Designing a nanobody against the UPF0102 protein KJ742_01485

The target was the UPF0102 protein KJ742_01485 from a Patescibacteria bacterium: MKKEIGKKGEEMAIDYLKKNGYEILDTNYQKREGEIDLIAYDPVSDEIVFIEVKTRRSQAYGYPEEAVDQDKVEKIMTVGRTWLEEKDKVDVFWRIDIIAIELNYTPPKIEQFKNITT

The starting nanobody, numbered sequentially along its chain, was: QVQLVESGGGLVQAGGSLRLSCAASGADIRDLGMTWFRQAPGKEREFVAAVTGRGGTTTYLPSVKGRFTISRDNAKNTVYLQMSSLKPEDTAVYYCGGNKGGPSRNYRGQDYWGQGTQVTVSS

Predicted complex (target, then binder):
């Protein structure tokens, strides 16, 4: 159940990003220190974007609970820098985004929050 | 052990100029993304300018673009922020950040920080 909702949300986020001109570079990148749902290239800002996808079915719980956990942001940063090193992308700009998906809407509501912690 | 030390801050009249320096030790700045941030009283730390390591690509906060220039001197292992046409709203503590990957506008993404240097712009 949670696995299927998460997978559907990631597929929707990928489609959303492609429609908005992003290039998908990696999915479900996992390391001992943590994981990143999506990694994309934003050609408008010339940045590598590490993306956390949040998928919810309930409006009553989505808005306050969609706030970003600072510990999660730090884990994404750690894992994202490992990805940059592995791909020999040591001379690039990068950021962290959240894509929030609310499945209770028809069509589902998708929002992108760019450069979180700013 | 990597250390960053800022210098060059001070009091300056509006319209004036200052050059900030960030001297690095314990790492080669060619292998780091280098970033300047600033923090005004009562505000959160704000991105100002960054330079990539080997490529030397720069980016700036829109409100300082054209007035501030980030540069590096690899022989001195030092990054500079040349500030001109200074305004009272540029008053802040300026911090140098370093990042082993690439530079980020996210201040939480820095591996190393200096202690900061005060810039005060009077009207």
């Amino acid at each position: 159940m949670k696995k299927e909702i998460g997978k559907k949300g990631e597929e929707m986020a990928i489609d959303y990003l492609k429609k908005n001109g992003y290039e998908i570079l990696d999915t479900n990148y996992q390391k001992r220190e943590g994981e990143i749902d999506l990694i994309a290239y934003d050609p408008v800002s010339d940045e590598i974007v590490f993306i956390e996808v949040k998928t919810r079915r309930s409006q009553a719980y989505g808005y306050p609970e969609e706030a970003v956990d600072q510990d999660k942001v730090e884990k994404i940063m750690t894992v994202g820098r490992t990805w940059l090193e592995e791909k020999d992308k040591v001379d690039v700009f990068w950021r962290i985004d959240i894509i929030a998906i609310e499945l209770n809407y028809t069509p589902p509501k998708i929002e992108q929050f760019k450069n979180i912690t700013t | 052990q990597v250390q960053l030390v800022e210098s060059g801050g001070g009091l300056v009249q509006a319209g004036g100029s200052l050059r900030l320096s960030c001297a690095a030790s314990g790492a080669d700045i060619r292998d780091l993304g280098m970033t300047w941030f600033r923090q005004a009283p009562g505000k959160e730390r704000e991105f100002v300018a960054a330079v990539t390591g080997r490529g030397g690509t720069t980016t700036y906060l829109p409100s300082v673009k054209g007035r501030f220039t980030i540069s590096r001197d690899n022989a001195k292992n030092t990054v500079y922020l040349q500030m001109s046409s200074l305004k009272p709203e540029d008053t802040a503590v300026y911090y140098c950040g370093g990042n082993k990957g690439g530079p980020s506008r996210n201040y939480r993404g820095q591996d190393y920080w200096g202690q900061g240097t005060q810039v005060t712009v009077s009207s």

All structures and binding outcomes described here came from computation, and none was measured.

The first step swapped Pro103Lys in the binder's CDR3, where the proline lay against the target's Phe93. The predicted effect was negative, and the starting design remained the baseline. The variant could not be placed on the target with confidence. A flexible, charged lysine was probably a poor partner for an aromatic ring.

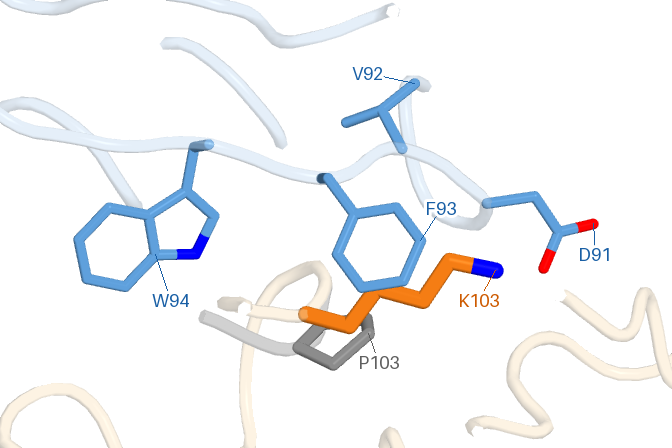
Pro103Lys is shown near the target's Asp91, Val92, Phe93 and Trp94, with the old side chain gray, the new one orange and target residues blue. In every panel, a dashed line is a polar contact in that particular model; the discussion ignores those that don't recur across predictions.

Next came Gly102Val, at a CDR3 glycine whose backbone hydrogen-bonded to the target's Trp94. This swap was predicted to impair binding and was dropped. No reliable pose emerged, perhaps because the loop needed glycine's small size or backbone freedom to approach so closely.

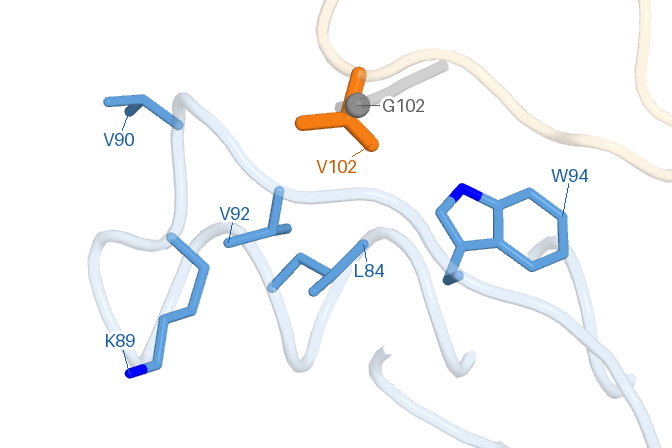
Gly102Val is shown with the target's Leu84, Val90, Val92 and Trp94.

Gly109Asp changed another CDR3 glycine, whose backbone hydrogen-bonded to the target's Arg81. It scored below the baseline, and its placement was uncertain. Although an acid might seem to suit a nearby arginine, the position may have had little room for a charged side chain.

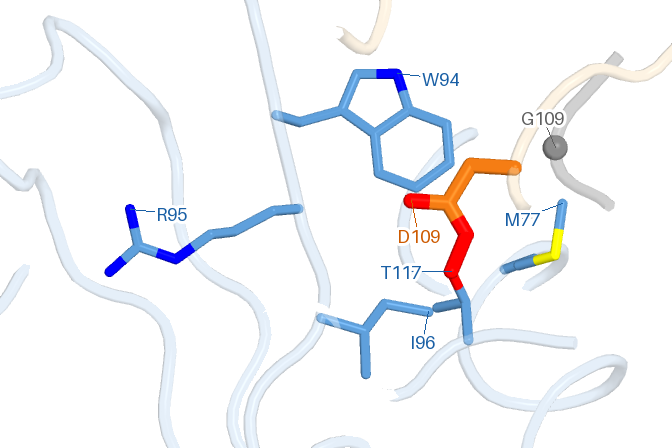
Gly109Asp is shown with the target's Met77, Trp94 and Ile96.

The fourth step paired Pro103Ile with Arg108Tyr in CDR3. The proline touched the target's Phe93, and the arginine its Gln70, Met77 and Thr117. The modelled interaction got stronger, and both swaps entered the baseline. Ile103 still packed on Phe93 and added backbone-to-backbone hydrogen bonds with the target's Val92 and Trp94. Tyr108 rested on Met77 and Thr117, while the binder's Ser104 lost its bond to the Trp94 backbone. Isoleucine offers both a hydrophobic side chain and the backbone NH that proline lacks, a plausible advantage, though neither swap was tested alone.

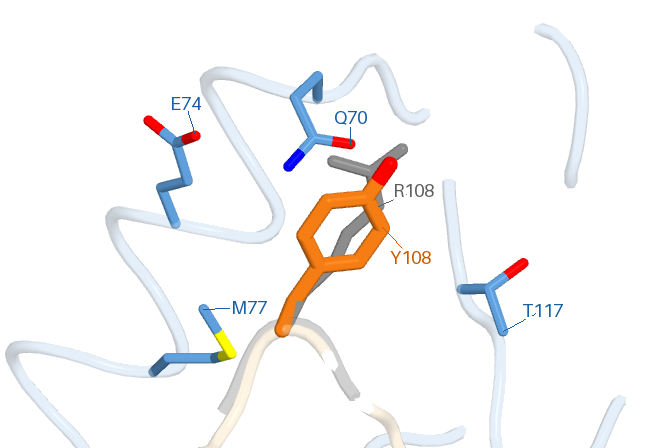
Arg108Tyr is shown with the target's Gln70, Glu74, Met77 and Thr117.

In CDR2, Gly53Ser replaced a residue that bonded to the target's Asp91 through its backbone. The swap was predicted to improve binding and was kept. Serine preserved that bond and added a second, probably because a small hydroxyl donor suits a carboxylate. The binder's Arg54 and Arg105 also came to rest on the target's Val90 and Phe93, respectively, while its Thr57 loosened from Phe93.

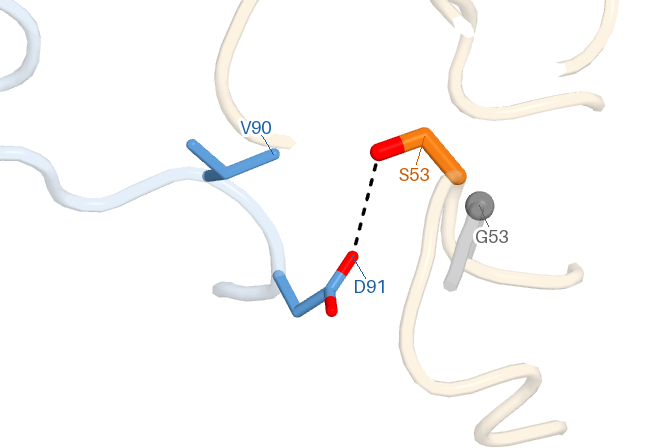
Gly53Ser is shown with the target's Val90 and Asp91.

The sixth step combined Gly102Leu, Ile103Met, Tyr108Phe and Gly109Gln. The glycines bonded to the target's Trp94 and Arg81, and Ile103 held its Val92–Trp94 stretch. Tyr108 now touched the target's Val73, Met77 and Thr117 and bonded to its Ile116 backbone. The variant scored far below the baseline and had no dependable pose. Crowding at the two glycine positions would fit the earlier single swaps, but the cause could not be isolated.

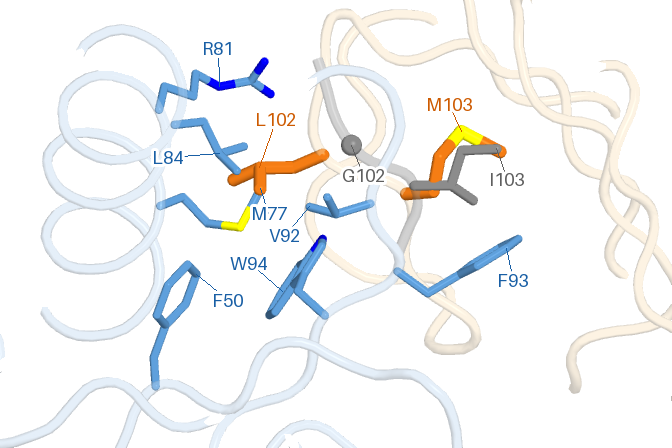
Gly102Leu and Ile103Met are shown with the target's Leu84, Val92, Phe93 and Trp94.

Gly55Arg and Asp111Glu were then tried with the reversions Ile103Pro and Tyr108Arg. Gly55 in CDR2 bonded to the target's Asp91 through its backbone, Asp111 in CDR3 formed a salt bridge with its Arg81, and the other two held the contacts just described. The set was expected to hurt and was not adopted. Arg55 added packing on Asp91 and Arg108 paired with the target's Glu74, but Glu111 merely packed on Arg81, and Pro103 lacked the backbone bonds to Val92 and Trp94. The lost bonds may have outweighed the gains.

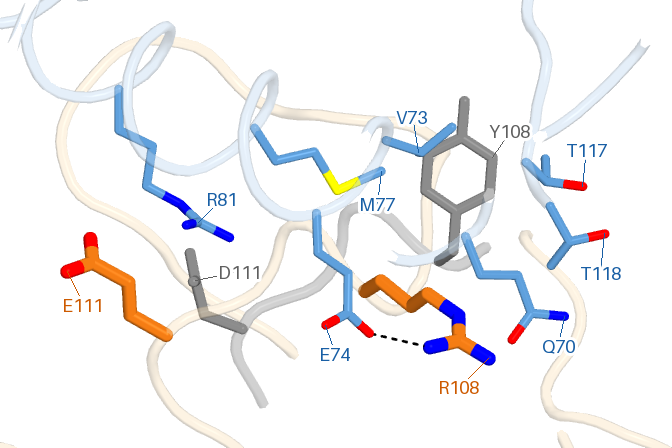
Tyr108Arg and Asp111Glu are shown with the target's Glu74, Met77, Arg81 and Thr117.

The eighth step made Thr52Asn in CDR2 and Asn106Ser in CDR3. The threonine lay against the target's Asp91 and Phe93, and the asparagine hydrogen-bonded to its Asn115 and Ile116. The modelled interaction got much weaker, leaving no trustworthy pose. Asn52 may have been too polar for the ring, or Ser106 too short to reach its partners.

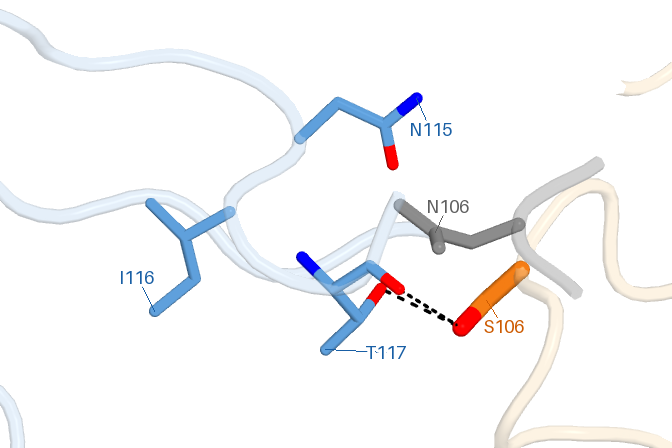
Asn106Ser is shown with the target's Asn115, Ile116 and Thr117.

Thr52Asp, Ile103Val, Tyr108Phe and Gly109Arg followed, altering contacts with the target's Asp91–Trp94 stretch, its Met77 region and its Arg81. The predicted effect was strongly negative, and the binding arrangement was unresolved. Charge repulsion was one possible cause, since the swaps put an acid near Asp91 and a base near Arg81.

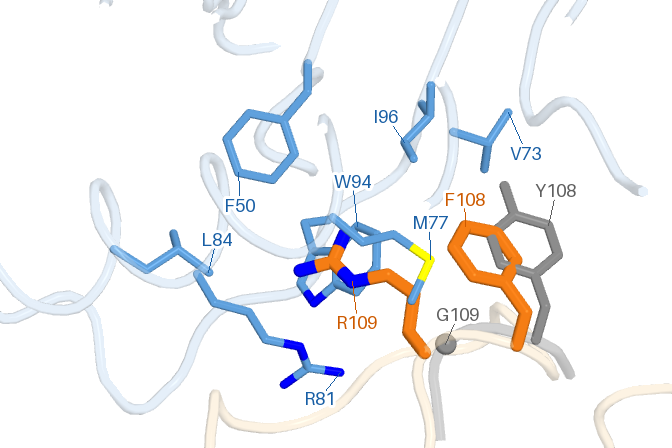
Tyr108Phe and Gly109Arg are laid onto the baseline's pose beside the target's Val73, Met77, Arg81 and Trp94.

The tenth step made Lys100Asp, Ile103Val, Ser104Phe and Tyr108Ser in CDR3. Lys100 only grazed the target's Arg81, whereas the other three packed on its Phe93, Trp94 and Met77 region, respectively. These swaps were predicted to impair binding severely. With no credible pose to inspect, the contacts offered no explanation.

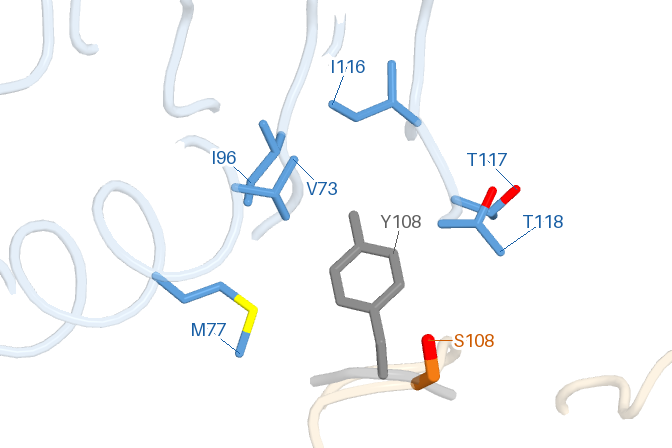
Tyr108Ser is laid onto the baseline's pose beside the target's Val73, Met77, Ile116 and Thr117.

Arg54Leu, Thr57Asn, Ser104Arg and Tyr107His came next. Arg54 touched the target's Val90 and bonded to its Asp91 through the backbone, Thr57 brushed its Phe93, Ser104 lay on its Trp94, and Tyr107 had no lasting partner. The variant scored below the baseline. Leu54 kept the old contacts, Asn57 and His107 engaged little or nothing, and Arg104 additionally reached the target's Ile96 and Ile116. The binder's Arg105 and Tyr108 gained contacts too, so the contacts did not account for the decline.

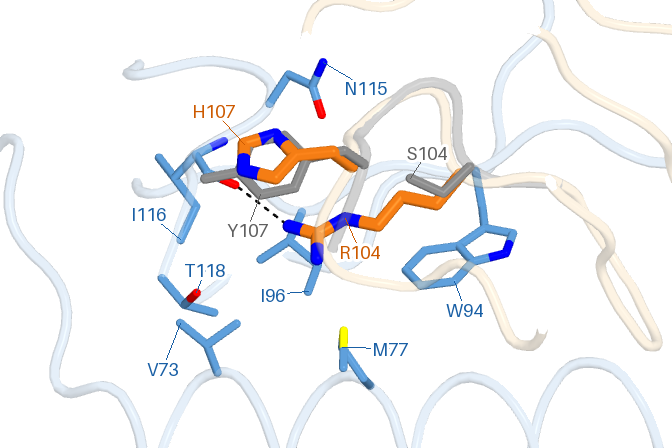
Ser104Arg and Tyr107His are shown with the target's Trp94, Ile96, Asn115 and Ile116.

The twelfth step applied just Gly55Arg and Asp111Glu, at the residues bonded to the target's Asp91 and Arg81. The pair was expected to help and joined the baseline. Arg55 kept its backbone bond and packed on Asp91, as Arg54 now did, although Ser53 lost its extra bond. Glu111 both packed on Arg81 and formed the salt bridge. Longer side chains of complementary charge probably suited these partners. The comparison also pointed to the reversions at 103 and 108, taken together, as the liability in the seventh step.

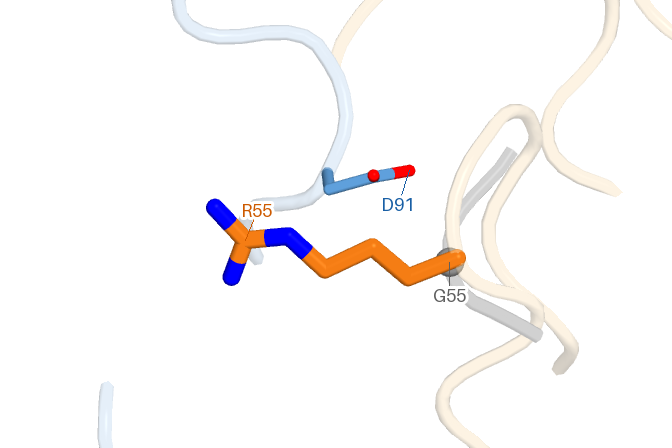
Gly55Arg is shown with the target's Asp91.

Arg55Glu, Thr57Tyr, Ser104Trp and Tyr108Leu then replaced residues that touched the target's Asp91, Phe93 (lightly), Trp94 and Thr117, respectively. The modelled interaction became far weaker. Tyr57 packed on Asp91 and Phe93, Trp104 spread across the target's Val73, Met77 and Trp94–Ile96, and Leu108 shifted to its Thr118. Glu55, however, placed a negative charge beside Asp91, a likely penalty that the added packing may not have offset.

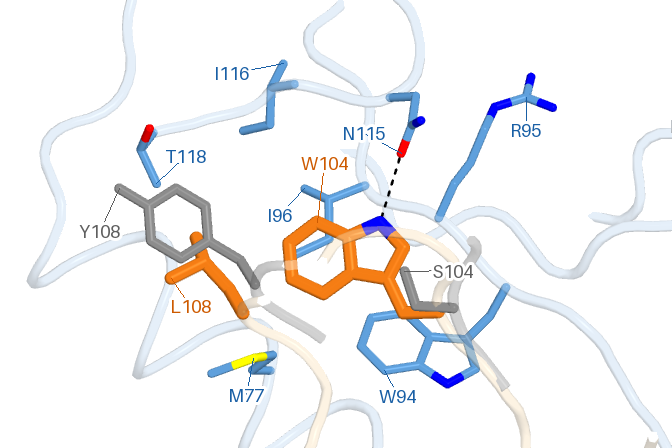
Ser104Trp and Tyr108Leu are shown with the target's Met77, Trp94, Ile96 and Thr118.

The fourteenth step brought together Thr52Leu, Gly101Ser, Tyr108Arg and Gly109Ser. Thr52 bonded to the target's Asp91 and packed on it and Phe93. In CDR3, Gly101 skimmed the target's Val90, Tyr108 lay on its Thr117, and Gly109 bonded to its Arg81. The predicted effect was positive, and all four were carried forward. Leu52 gave up the hydrogen bond but covered Asp91, Val92 and Phe93. Ser101 packed on Arg81 and bonded to the target's Glu85, Ser109 kept the Arg81 bond while touching Trp94, and Arg108 made only glancing contacts. Elsewhere, the binder's Arg55 gained a salt bridge with the target's Asp46 and Ser53 recovered its extra bond, while Gly102 lost its bond to Trp94 and Arg105 its salt bridge with the target's Glu47. Serine was perhaps small enough for position 109, though no single swap could be credited.

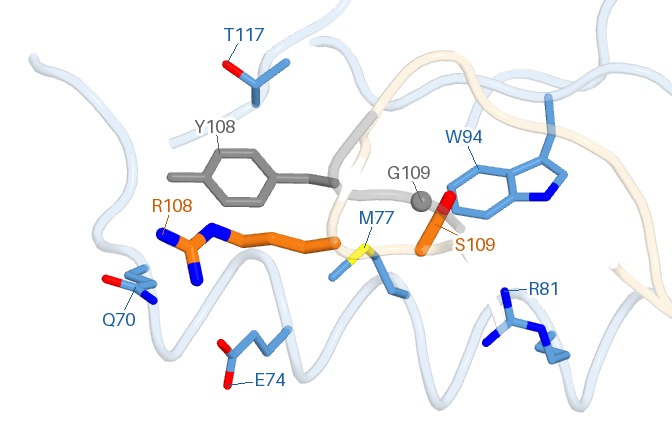
Tyr108Arg and Gly109Ser are shown with the target's Met77, Arg81, Trp94 and Thr117.

Leu52Ile and Arg108Leu altered the residue covering the target's Asp91–Phe93 and the one loosely near its Met77 and Thr117. The pair scored far below the baseline. Ile52 touched the same residues, Leu108 remained loose, and the binder's Arg55 and Ser104 even gained hydrogen bonds, so the contacts left the drop unexplained.

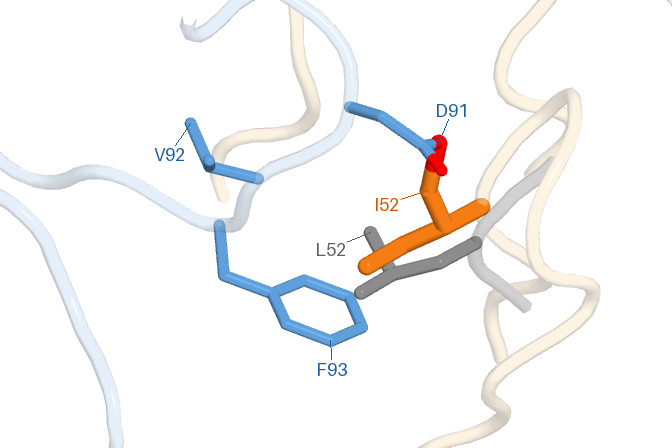
Leu52Ile is shown with the target's Asp91, Val92 and Phe93.

The sixteenth step coupled Leu52Ile, at the same Asp91–Phe93 contact, with Ser53Asp, at the serine bonded to the target's Asp91. The swaps were expected to hurt badly, and no convincing pose was found. Asp53 probably repelled Asp91, although isoleucine's branching near the backbone may also have fitted poorly, since both variants carrying Ile52 fell sharply.

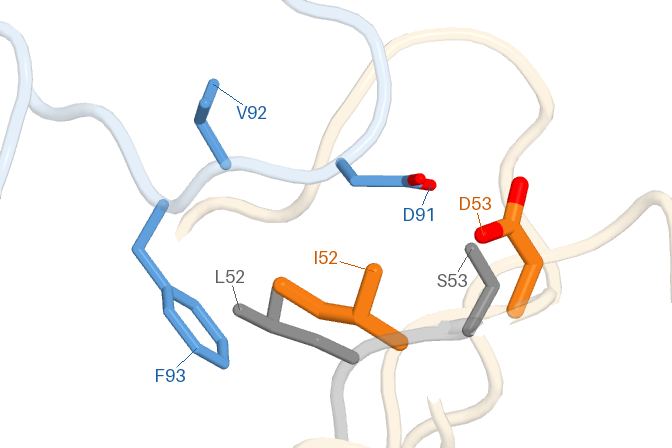
Leu52Ile and Ser53Asp are shown with the target's Asp91, Val92 and Phe93.

The best design came from the fourteenth step and scored far above the start, with a confidently predicted interface. It carried Thr52Leu, Gly53Ser, Gly55Arg, Gly101Ser, Pro103Ile, Gly109Ser and Asp111Glu: QVQLVESGGGLVQAGGSLRLSCAASGADIRDLGMTWFRQAPGKEREFVAAVLSRRGTTTYLPSVKGRFTISRDNAKNTVYLQMSSLKPEDTAVYYCGGNKSGISRNYRSQEYWGQGTQVTVSS

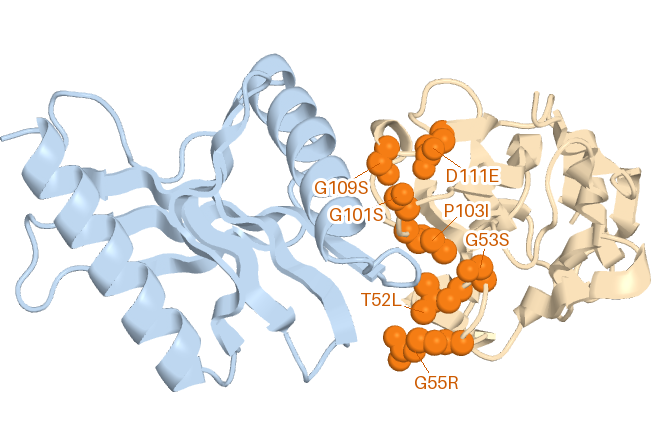
The final complex is shown with the target pale blue, the binder pale orange and side chains that differ from the start as orange spheres.

The predictions favored a binder that gripped the target's Val90–Trp94 stretch from both CDR2 and CDR3. Around the target's Asp91, they favored backbone hydrogen bonds from binder positions 53–55, a small hydroxyl at 53 and an arginine at 55 that could also reach its Asp46. The target's Phe93 was best served by leucine at 52 and isoleucine at 103, with glycine at 102 and the backbone of 103 pairing along the stretch. At the target's Arg81 and Glu85, the preferred design offered serines at 101 and 109 and a glutamate at 111, while its Asn106 held the target's Thr117. Several of these preferences rested on combined swaps.

The predictions argued against acids near the target's Asp91, lysine at binder position 103, bulk at 102, side chains larger than serine at 109 and, less certainly, isoleucine at 52. Extra contacts from large residues at 104 did not come with better predicted binding.